Substitutions in a minibinder against an extended synaptotagmin-1 C2 domain

The surface this binder covers, on a C2 domain of rat extended synaptotagmin-1, consists of several β-strands, their neighboring loops and an N-terminal helix. The 64-residue minibinder pairs two strands with the target's strands and rests three helices against the surrounding surface.

Target sequence: DAEKLDQVLQWNRGITSRPEPPSAAILVVYLDRAQDLPLKKGNKEPNPMVQLSVQDVTQESKATYSTNCPVWEEAFRFFLQDPRSQELDVQVKDDSRALTLGALTLPLARLLTASELTLDQWFQLSS

Starting binder: MSSGESIEEAIRRMRRRRRERRRASPGGRAAYINLVLLRDLSPKALRDFREQEPDQFERFLAAQ

Predicted complex (target, then binder):
């Protein structure tokens, strides 16, 4: 309902009686690709997919197949109540979901001090 | 700067930047990810979010 959306936006802008910005935000994540993912047992290439989570919300990429350097080129969106205290969890998994190929936890507060509120880079993955 | 960038506008910008700027990969296990925070929520951005993520949108409304 466009009228309800306008009311929410006007209310959100009018809630703040001080110069502090509203805490709510939308996070847009563009998952491009990965590299050097580990091989599975028997030197088999994995079938990578990604689980992206903020708090109790998890979204999944499509699987790729037989590659340790997958390309996804997928976008995701999360509603953030307060990026100052929230994190993005990135789990690169084999399509079975039983095997983690790499992981990253990114505090979203880093975006608040980033130019254009943007991070656009390679991130190292841990196991 | 202009408030109100839509989610689709942000995604198009991210894809364009990736094509225009090629960053050398670091050695080792890594992922290339572009993230942006939309803070000045425009009506279009909020409509787009509602259409794409209705469950998350309902949580936001309930918290108001």
């Amino acid at each position: 309902d466009a009228e309800k959306l306008d009311q929410v936006l006007q209310w959100n802008r009018g809630i703040t009686s001080r110069p502090e910005p509203p805490s709510a935000a939308i996070l847009v994540v563009y998952l491009d690709r990965a590299q050097d993912l580990p091989l599975k047992k028997g030197n088999k290439e994995p079938n990578p997919m990604v689980q992206l989570s903020v708090q109790d919300v998890t979204q999944e990429s499509k699987a790729t197949y037989s590659t340790n350097c997958p390309v996804w080129e997928e976008a995701f969106r999360f509603f953030l109540q307060d990026p100052r205290s929230q994190e993005l969890d990135v789990q690169v998994k084999d399509d079975s979901r039983a095997l983690t190929l790499g992981a990253l936890t990114l505090p979203l507060a880093r975006l608040l001090t980033a130019s254009e509120l943007t991070l656009d880079q390679w991130f190292q993955l841990s196991s | 700067m202009s408030s109100g960038e839509s989610i689709e506008e942000a995604i198009r910008r991210m894809r364009r930047r990736r094509r225009e700027r090629r960053r050398a990969s670091p050695g080792g296990r890594a992922a290339y990810i572009n993230l942006v925070l939309l803070r000045d929520l425009s009506p279009k951005a909020l409509r787009d979010f509602r259409e794409q993520e209705p469950d998350q949108f309902e949580r936001f409304l309930a918290a108001q």

All structures and binding effects described here are computed predictions, not measurements. Each mutant is built from and compared with the parent, the best design so far. Target residues are marked as such; all others belong to the binder.

1. Problem: Is Arg23Lys/Phe49Ala likely to harm binding? Arg23 hydrogen-bonds to target Asp120 and Trp122, while Phe49, in helix 2, nestles against target Ile26, Arg77, Phe78 and Phe79. Solution: Yes, harm is predicted, so the parent stays. Lys23 loses the bond to target Asp120, and Ala49 reaches only target Phe79. A methyl group probably cannot fill the space the ring leaves, though either substitution could contribute.

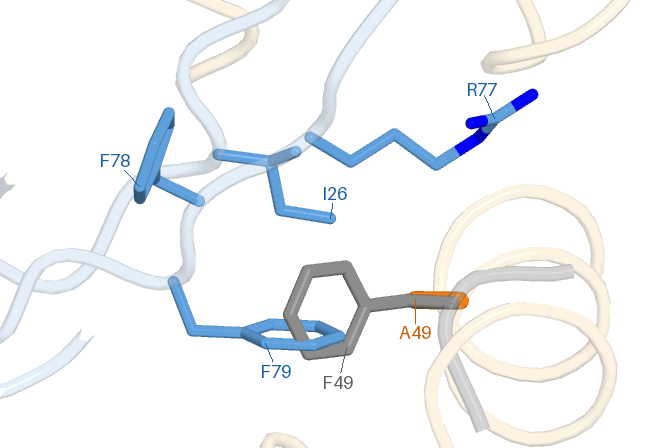
Phe49Ala, with the old side chain in gray, the new in orange, and target Ile26, Arg77, Phe78 and Phe79 in blue. Throughout, dashed lines are the polar contacts of just the one model drawn; a bond that most other predictions lack is treated as absent in the text.

2. Problem: Would one expect Pro26Ser/Gln52Lys to bind less well than the parent? Loop residue Pro26 rests on target Trp122, and Gln52, in helix 2, on target Arg77. Solution: No, comparable binding is expected, and the parent is kept. Ser26 trades the ring contact for a hydrogen bond to target Gln124, perhaps an even exchange, while Lys52 still meets target Arg77.

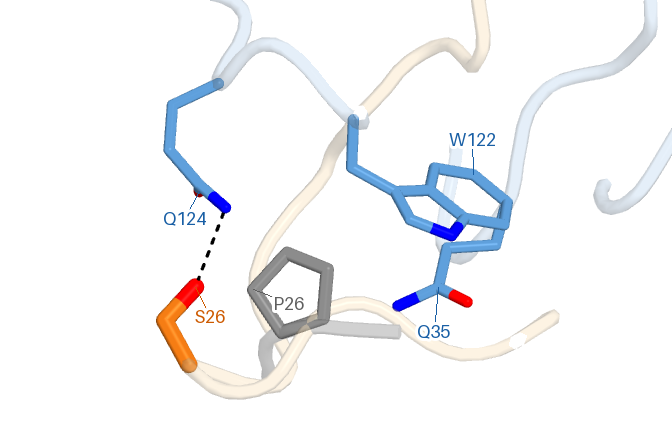
Pro26Ser beside target Gln35, Trp122 and Gln124.

3. Problem: Is Leu37Tyr/Gln52Trp a weaker or stronger partner? Leu37, in strand 2, sits among target Leu27, Pro83, Leu111, Leu112 and Leu117; Gln52 touches target Arg77. Solution: Far weaker, the prediction says, and we discard it. Tyr37 contacts target Leu80 in place of target Leu27, and Trp52 stays on target Arg77. A rigid ring with a polar hydroxyl may suit this leucine-rich pocket poorly, although the tryptophan could share the blame.

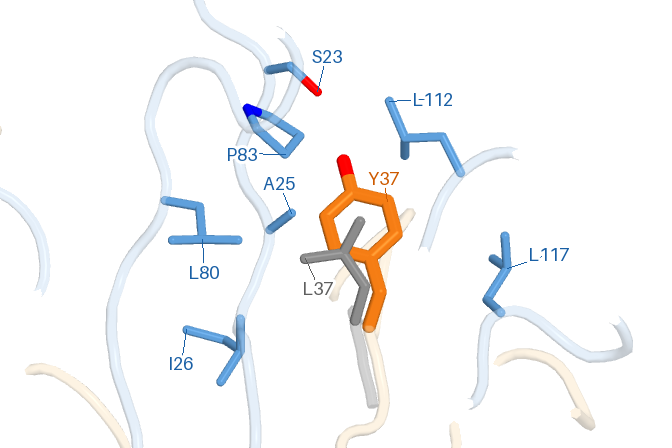
Leu37Tyr among target Leu80, Pro83, Leu112 and Leu117.

4. Problem: Does Met14Gln/Leu41Phe improve binding, or is it a liability? Met14, in helix 1, covers target Val28 and Tyr30; loop residue Leu41 meets target Ala25 and Ile26. Solution: It is a predicted liability, so the parent stands. Gln14 hydrogen-bonds to the backbone of target Val28, and Phe41 adds contacts with target Asn12 and Phe79. These gains do not explain the decline; stripping water from the glutamine amide is one possible cost.

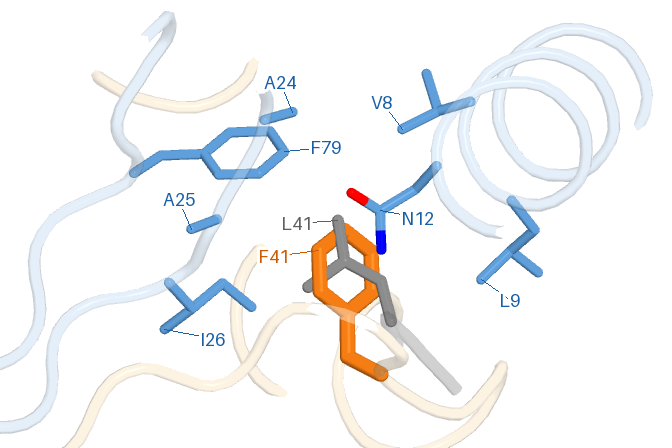
Leu41Phe near target Asn12, Ala25, Ile26 and Phe79.

5. Problem: True or false: Glu8Asp/Asn34Arg would boost affinity. Glu8, in helix 1, grazes target Arg77; Asn34, between the strands, touches target Asp120 and shares a backbone hydrogen bond with target Tyr30. Solution: False; computed affinity stays level, and neither substitution is kept. Asp8 has no lasting contact, while Arg34 forms salt bridges with target Asp32 and Asp120. However, Arg17 and Arg18 lose their bridges, so charge pairs may simply be redistributed.

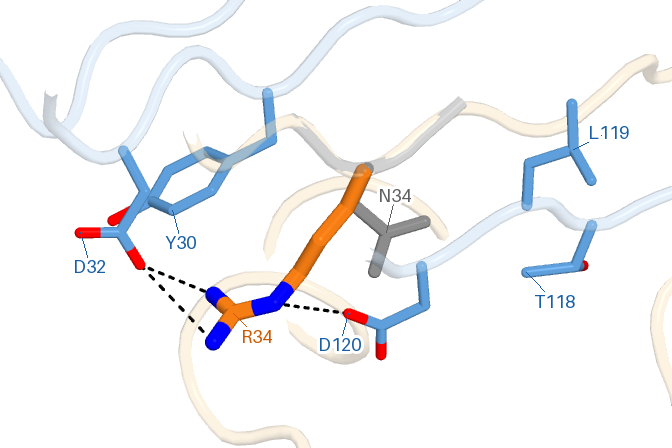
Asn34Arg beside target Tyr30, Asp32 and Asp120.

6. Problem: What does Asn34Pro/Phe60Ala do to affinity? Asn34 meets target Tyr30 and Asp120; Phe60, in helix 3, lies against target Val8, Ala24 and Phe79. Solution: It raises predicted affinity, and this mutant becomes the parent. Pro34 keeps the backbone bond to target Tyr30 and now rests against that residue, while Ala60 retains only target Phe79. Proline restricts the backbone and may hold the link between the strands in a useful shape, but neither substitution is tested alone.

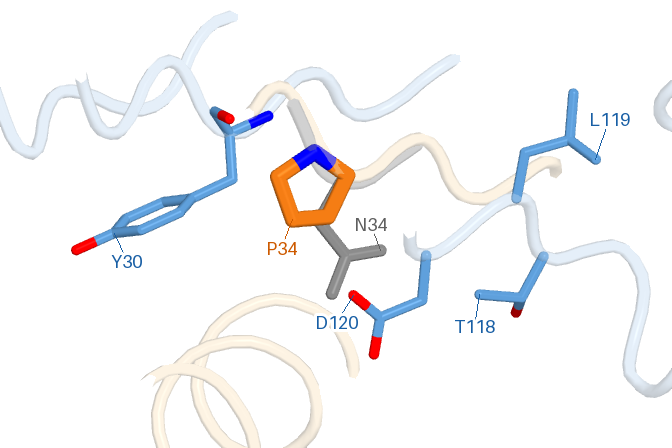
Asn34Pro beside target Tyr30, Thr118, Leu119 and Asp120.

7. Problem: Is Leu37Ala/Phe49Trp likely to be harmful? Leu37 now contacts target Ala25, Pro83, Leu111 and Leu112; Phe49 covers target Ile26 and Arg77 through Phe79. Solution: Yes, a large loss is predicted, and the parent remains. Ala37 keeps its backbone pairing, but its side chain reaches only target Leu111; Trp49 loses target Phe78. An underfilled pocket at position 37 is a plausible cause, perhaps compounded by the bulkier ring at 49.

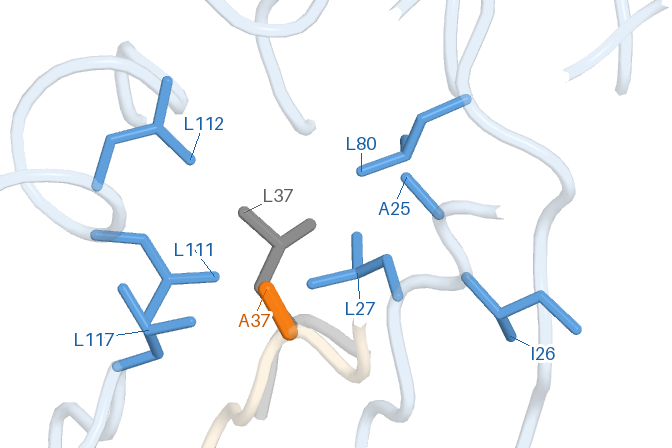
Leu37Ala among target Ala25, Leu111, Leu112 and Leu117.

8. Problem: Would one anticipate poorer binding from Arg29Glu/Glu53Asn? Both sit in loops: Arg29 lies along target Leu37, Pro38 and Leu125 and hydrogen-bonds to the backbone of target Leu101, while Glu53 touches target Arg77. Solution: Yes, weaker binding is expected, so we keep the parent. Glu29 bonds to target Ser127 but loses target Pro38 and Leu101, and Asn53 scarcely reaches target Arg77. Arginine's reach may matter, as may an acid near that target arginine.

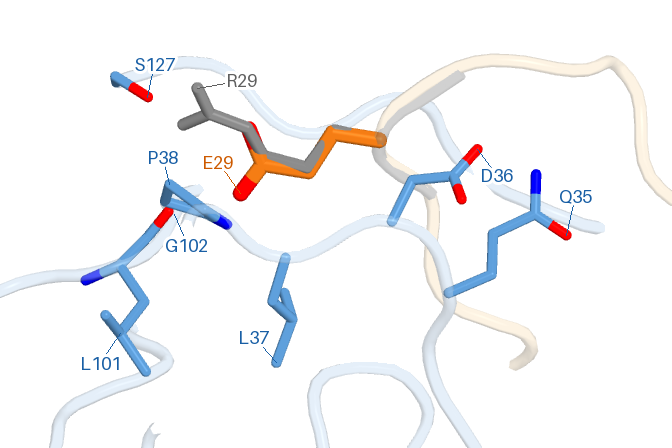
Arg29Glu near target Leu37, Pro38, Leu101 and Ser127.

9. Problem: Is Ala31Met/Gln56Phe a weaker or stronger partner? Ala31, in strand 1, faces target Ala34 and Leu125; Gln56, in helix 3, hydrogen-bonds to the backbone of target Arg77 and Phe79. Solution: Much weaker, as modelled, and it is set aside. Met31 extends to target Val90 and Val92, while Phe56 lies against the target without those hydrogen bonds. Unsatisfied backbone groups, or crowding around the methionine, could outweigh the added nonpolar contact.

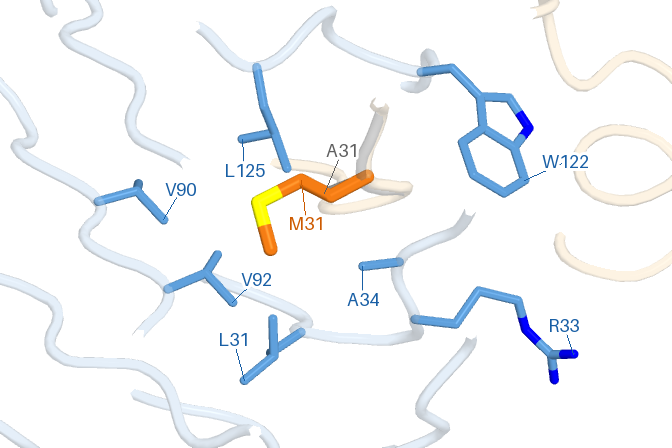
Ala31Met among target Ala34, Val90, Val92 and Leu125.

10. Problem: Is Pro34Asn/Glu58Trp an improvement or a liability? Pro34 rests on target Tyr30; Glu58, in helix 3, forms a salt bridge with target Lys4, close to target Asp1. Solution: A liability, by prediction, leaving the parent unchanged. Asn34 turns its side chain back to target Asp120, and Trp58 only brushes target Asp1. This supports a role for the proline, though the lost salt bridge offers another explanation.

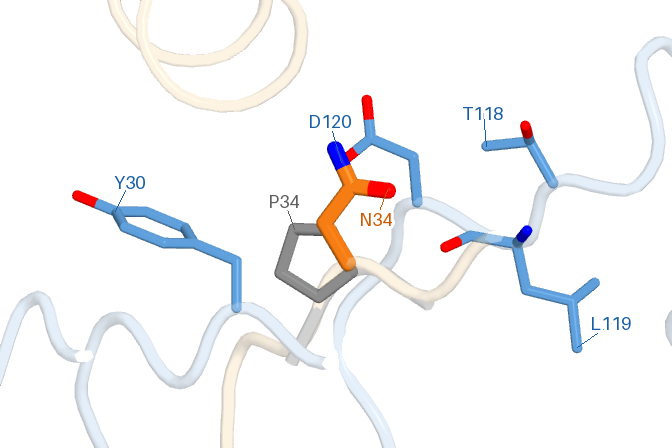
Pro34Asn beside target Tyr30 and Asp120.

11. Problem: True or false: Leu38Arg/Leu61Met would boost affinity. Leu38, in strand 2, covers target Ile26 and Val28; Leu61, in helix 3, meets target Lys4 and Val8. Solution: False; predicted affinity falls, and the parent stays. Arg38 keeps only its backbone bond to target Ile26, and Met61 finds no stable partner. Losing both leucines' hydrophobic contacts is the likely cost, since a charged side chain is a poor match for isoleucine and valine.

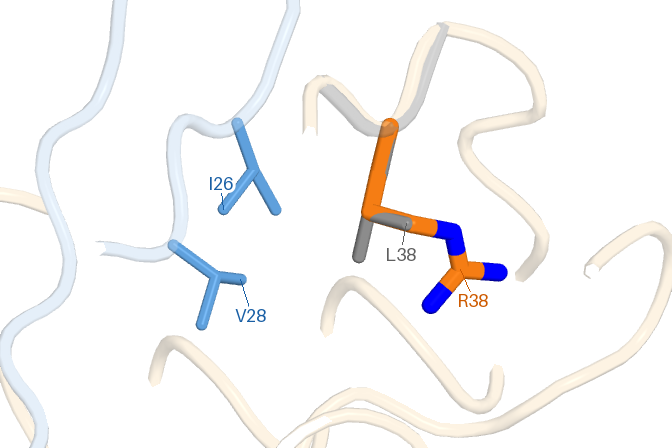
Leu38Arg beside target Ile26 and Val28.

12. Problem: What does Arg18Asn/Phe49Gln do to affinity? Arg18, in helix 1, pairs with target Asp32; Phe49 occupies the patch around target Ile26 and Phe79. Solution: It sharply lowers computed affinity and is not carried forward. Asn18 touches target Tyr30 and replaces the salt bridge with a hydrogen bond, while Gln49 retains only target Ile26. The patch again seems to prefer phenylalanine, although the lost charge may also count.

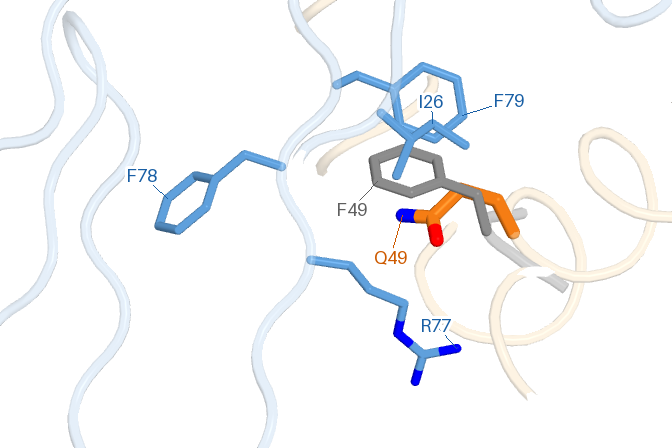
Phe49Gln against target Ile26, Arg77, Phe78 and Phe79.

13. Problem: Is Val36Asp/Pro43Arg likely to hurt binding? Val36, in strand 2, pairs its backbone with target Val28 and touches target Thr118; Pro43, in helix 2, meets target Leu9. Solution: Yes, it is predicted to hurt, and the parent is retained. Yet Asp36 hydrogen-bonds to target Thr118, and Arg43 gains a salt bridge with target Asp6. The cause may lie beyond these contacts: aspartate is a poor strand former and is costly to bury.

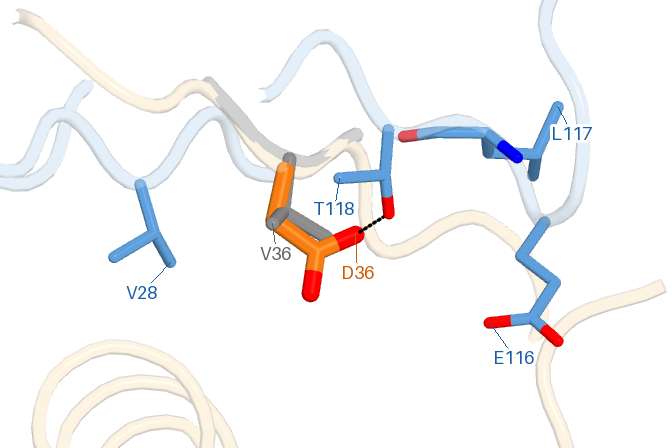
Val36Asp near target Val28, Glu116 and Thr118.

14. Problem: Would one anticipate Ser2Arg/Val36Ala to bind less well than the parent? Ser2, in the N-terminal loop, has no persistent contact; Val36 leans on target Thr118. Solution: No, better binding is expected, and we have a new parent. Arg2 forms a salt bridge with target Glu116 as Arg13 loses its own, and Ala36 keeps only the backbone bond to target Val28. The new charge pair may help, but the contacts do not clearly explain the gain.

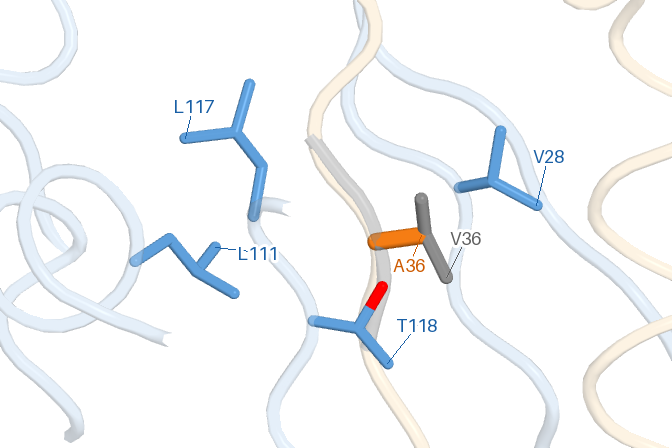
Val36Ala near target Val28, Leu117 and Thr118.

15. Problem: Is Arg22Leu/Pro43Arg a weaker or stronger partner? Arg22, in helix 1, has no regular contact, and Pro43 now only skims target Leu5 and Leu9. Solution: Stronger, by prediction, so it becomes the parent. Leu22 lies against target Arg33, while Arg43 bridges to target Asp6 and rests on target Leu9. Removing a positive charge near a target arginine and adding one near an aspartate could both help. Arg43 also appears in mutant 13, which points suspicion there toward Asp36.

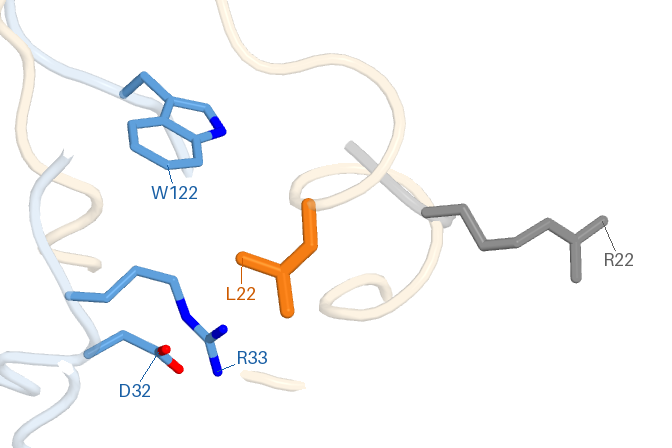
Arg22Leu near target Asp32, Arg33 and Trp122, with the old binder overlaid on the new pose.

16. Problem: Does Pro26Ile/Ala30Ser improve binding, or is it a liability? Pro26, in the loop, and Ala30, in strand 1, both contact target Gln35 and Trp122. Solution: Neither; it is modelled as neutral, and the parent stands. Ile26 touches target Trp122 and Gln124, while Ser30 exchanges nonpolar contacts for a side-chain hydrogen bond to target Gln35. The neighboring loop loses bonds to that glutamine, so gains and losses may cancel.

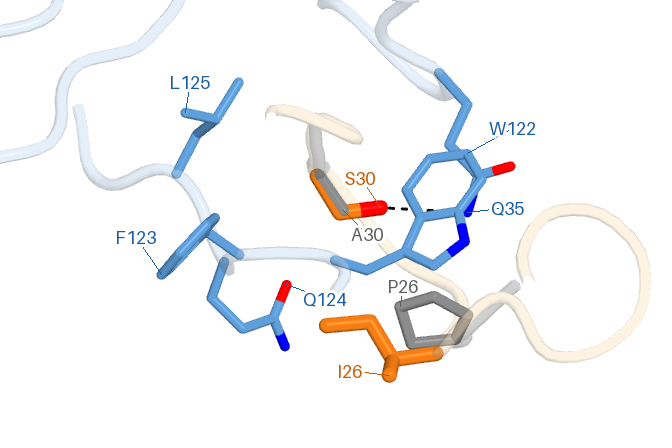
Pro26Ile/Ala30Ser beside target Gln35, Trp122 and Gln124.

17. Problem: True or false: Ser25Pro/Ala30Ser would boost affinity. Loop residue Ser25, like Ala30, hydrogen-bonds to target Gln35 and touches target Trp122. Solution: False; predicted affinity holds steady, and the parent is kept. Pro25 retains target Trp122 but loses the hydrogen bond, while Ser30 adds one to target Gln35 and touches target Gln124. One serine may be standing in for the other.

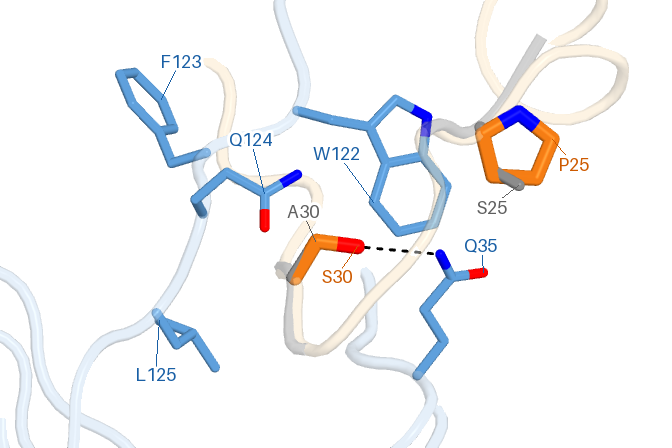
Ser25Pro/Ala30Ser beside target Gln35, Trp122 and Gln124.

The best design is mutant 15, which carries Ser2Arg/Arg22Leu/Asn34Pro/Val36Ala/Pro43Arg/Phe60Ala. Its interface is confidently modelled, and it is predicted to bind far better than the starting binder.

Final sequence: MRSGESIEEAIRRMRRRRRERLRASPGGRAAYIPLALLRDLSRKALRDFREQEPDQFERALAAQ

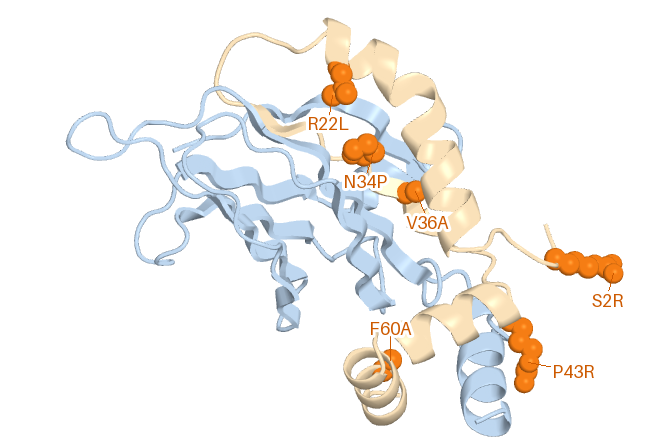
The final complex, with the target in pale blue, the binder in pale orange and side chains that differ from the start as orange spheres.

What, then, does this target want? The predictions favor backbone pairing along both binder strands, supported by closely fitting hydrophobic side chains: leucine at 37 against target Leu111 and Leu112, leucine at 38 over target Val28, phenylalanine at 49 against target Ile26 and Phe79, and leucine at 61 on the target's N-terminal helix. They also favor proline at 34, small residues at 31 and 36, and Arg29 and Gln56 for hydrogen bonds to the target backbone. Around this core, they favor Arg18 and Arg43 opposite target Asp32 and Asp6, and Leu22 beside target Arg33.

Positions 25, 26 and 30 appear tolerant of the changes tried. The predictions disfavor resizing Leu37 or Phe49, placing charge at 36 or 38, and trading hydrogen bonds to the target backbone for bulk. Because every mutant carries two substitutions, each single-position preference remains an inference.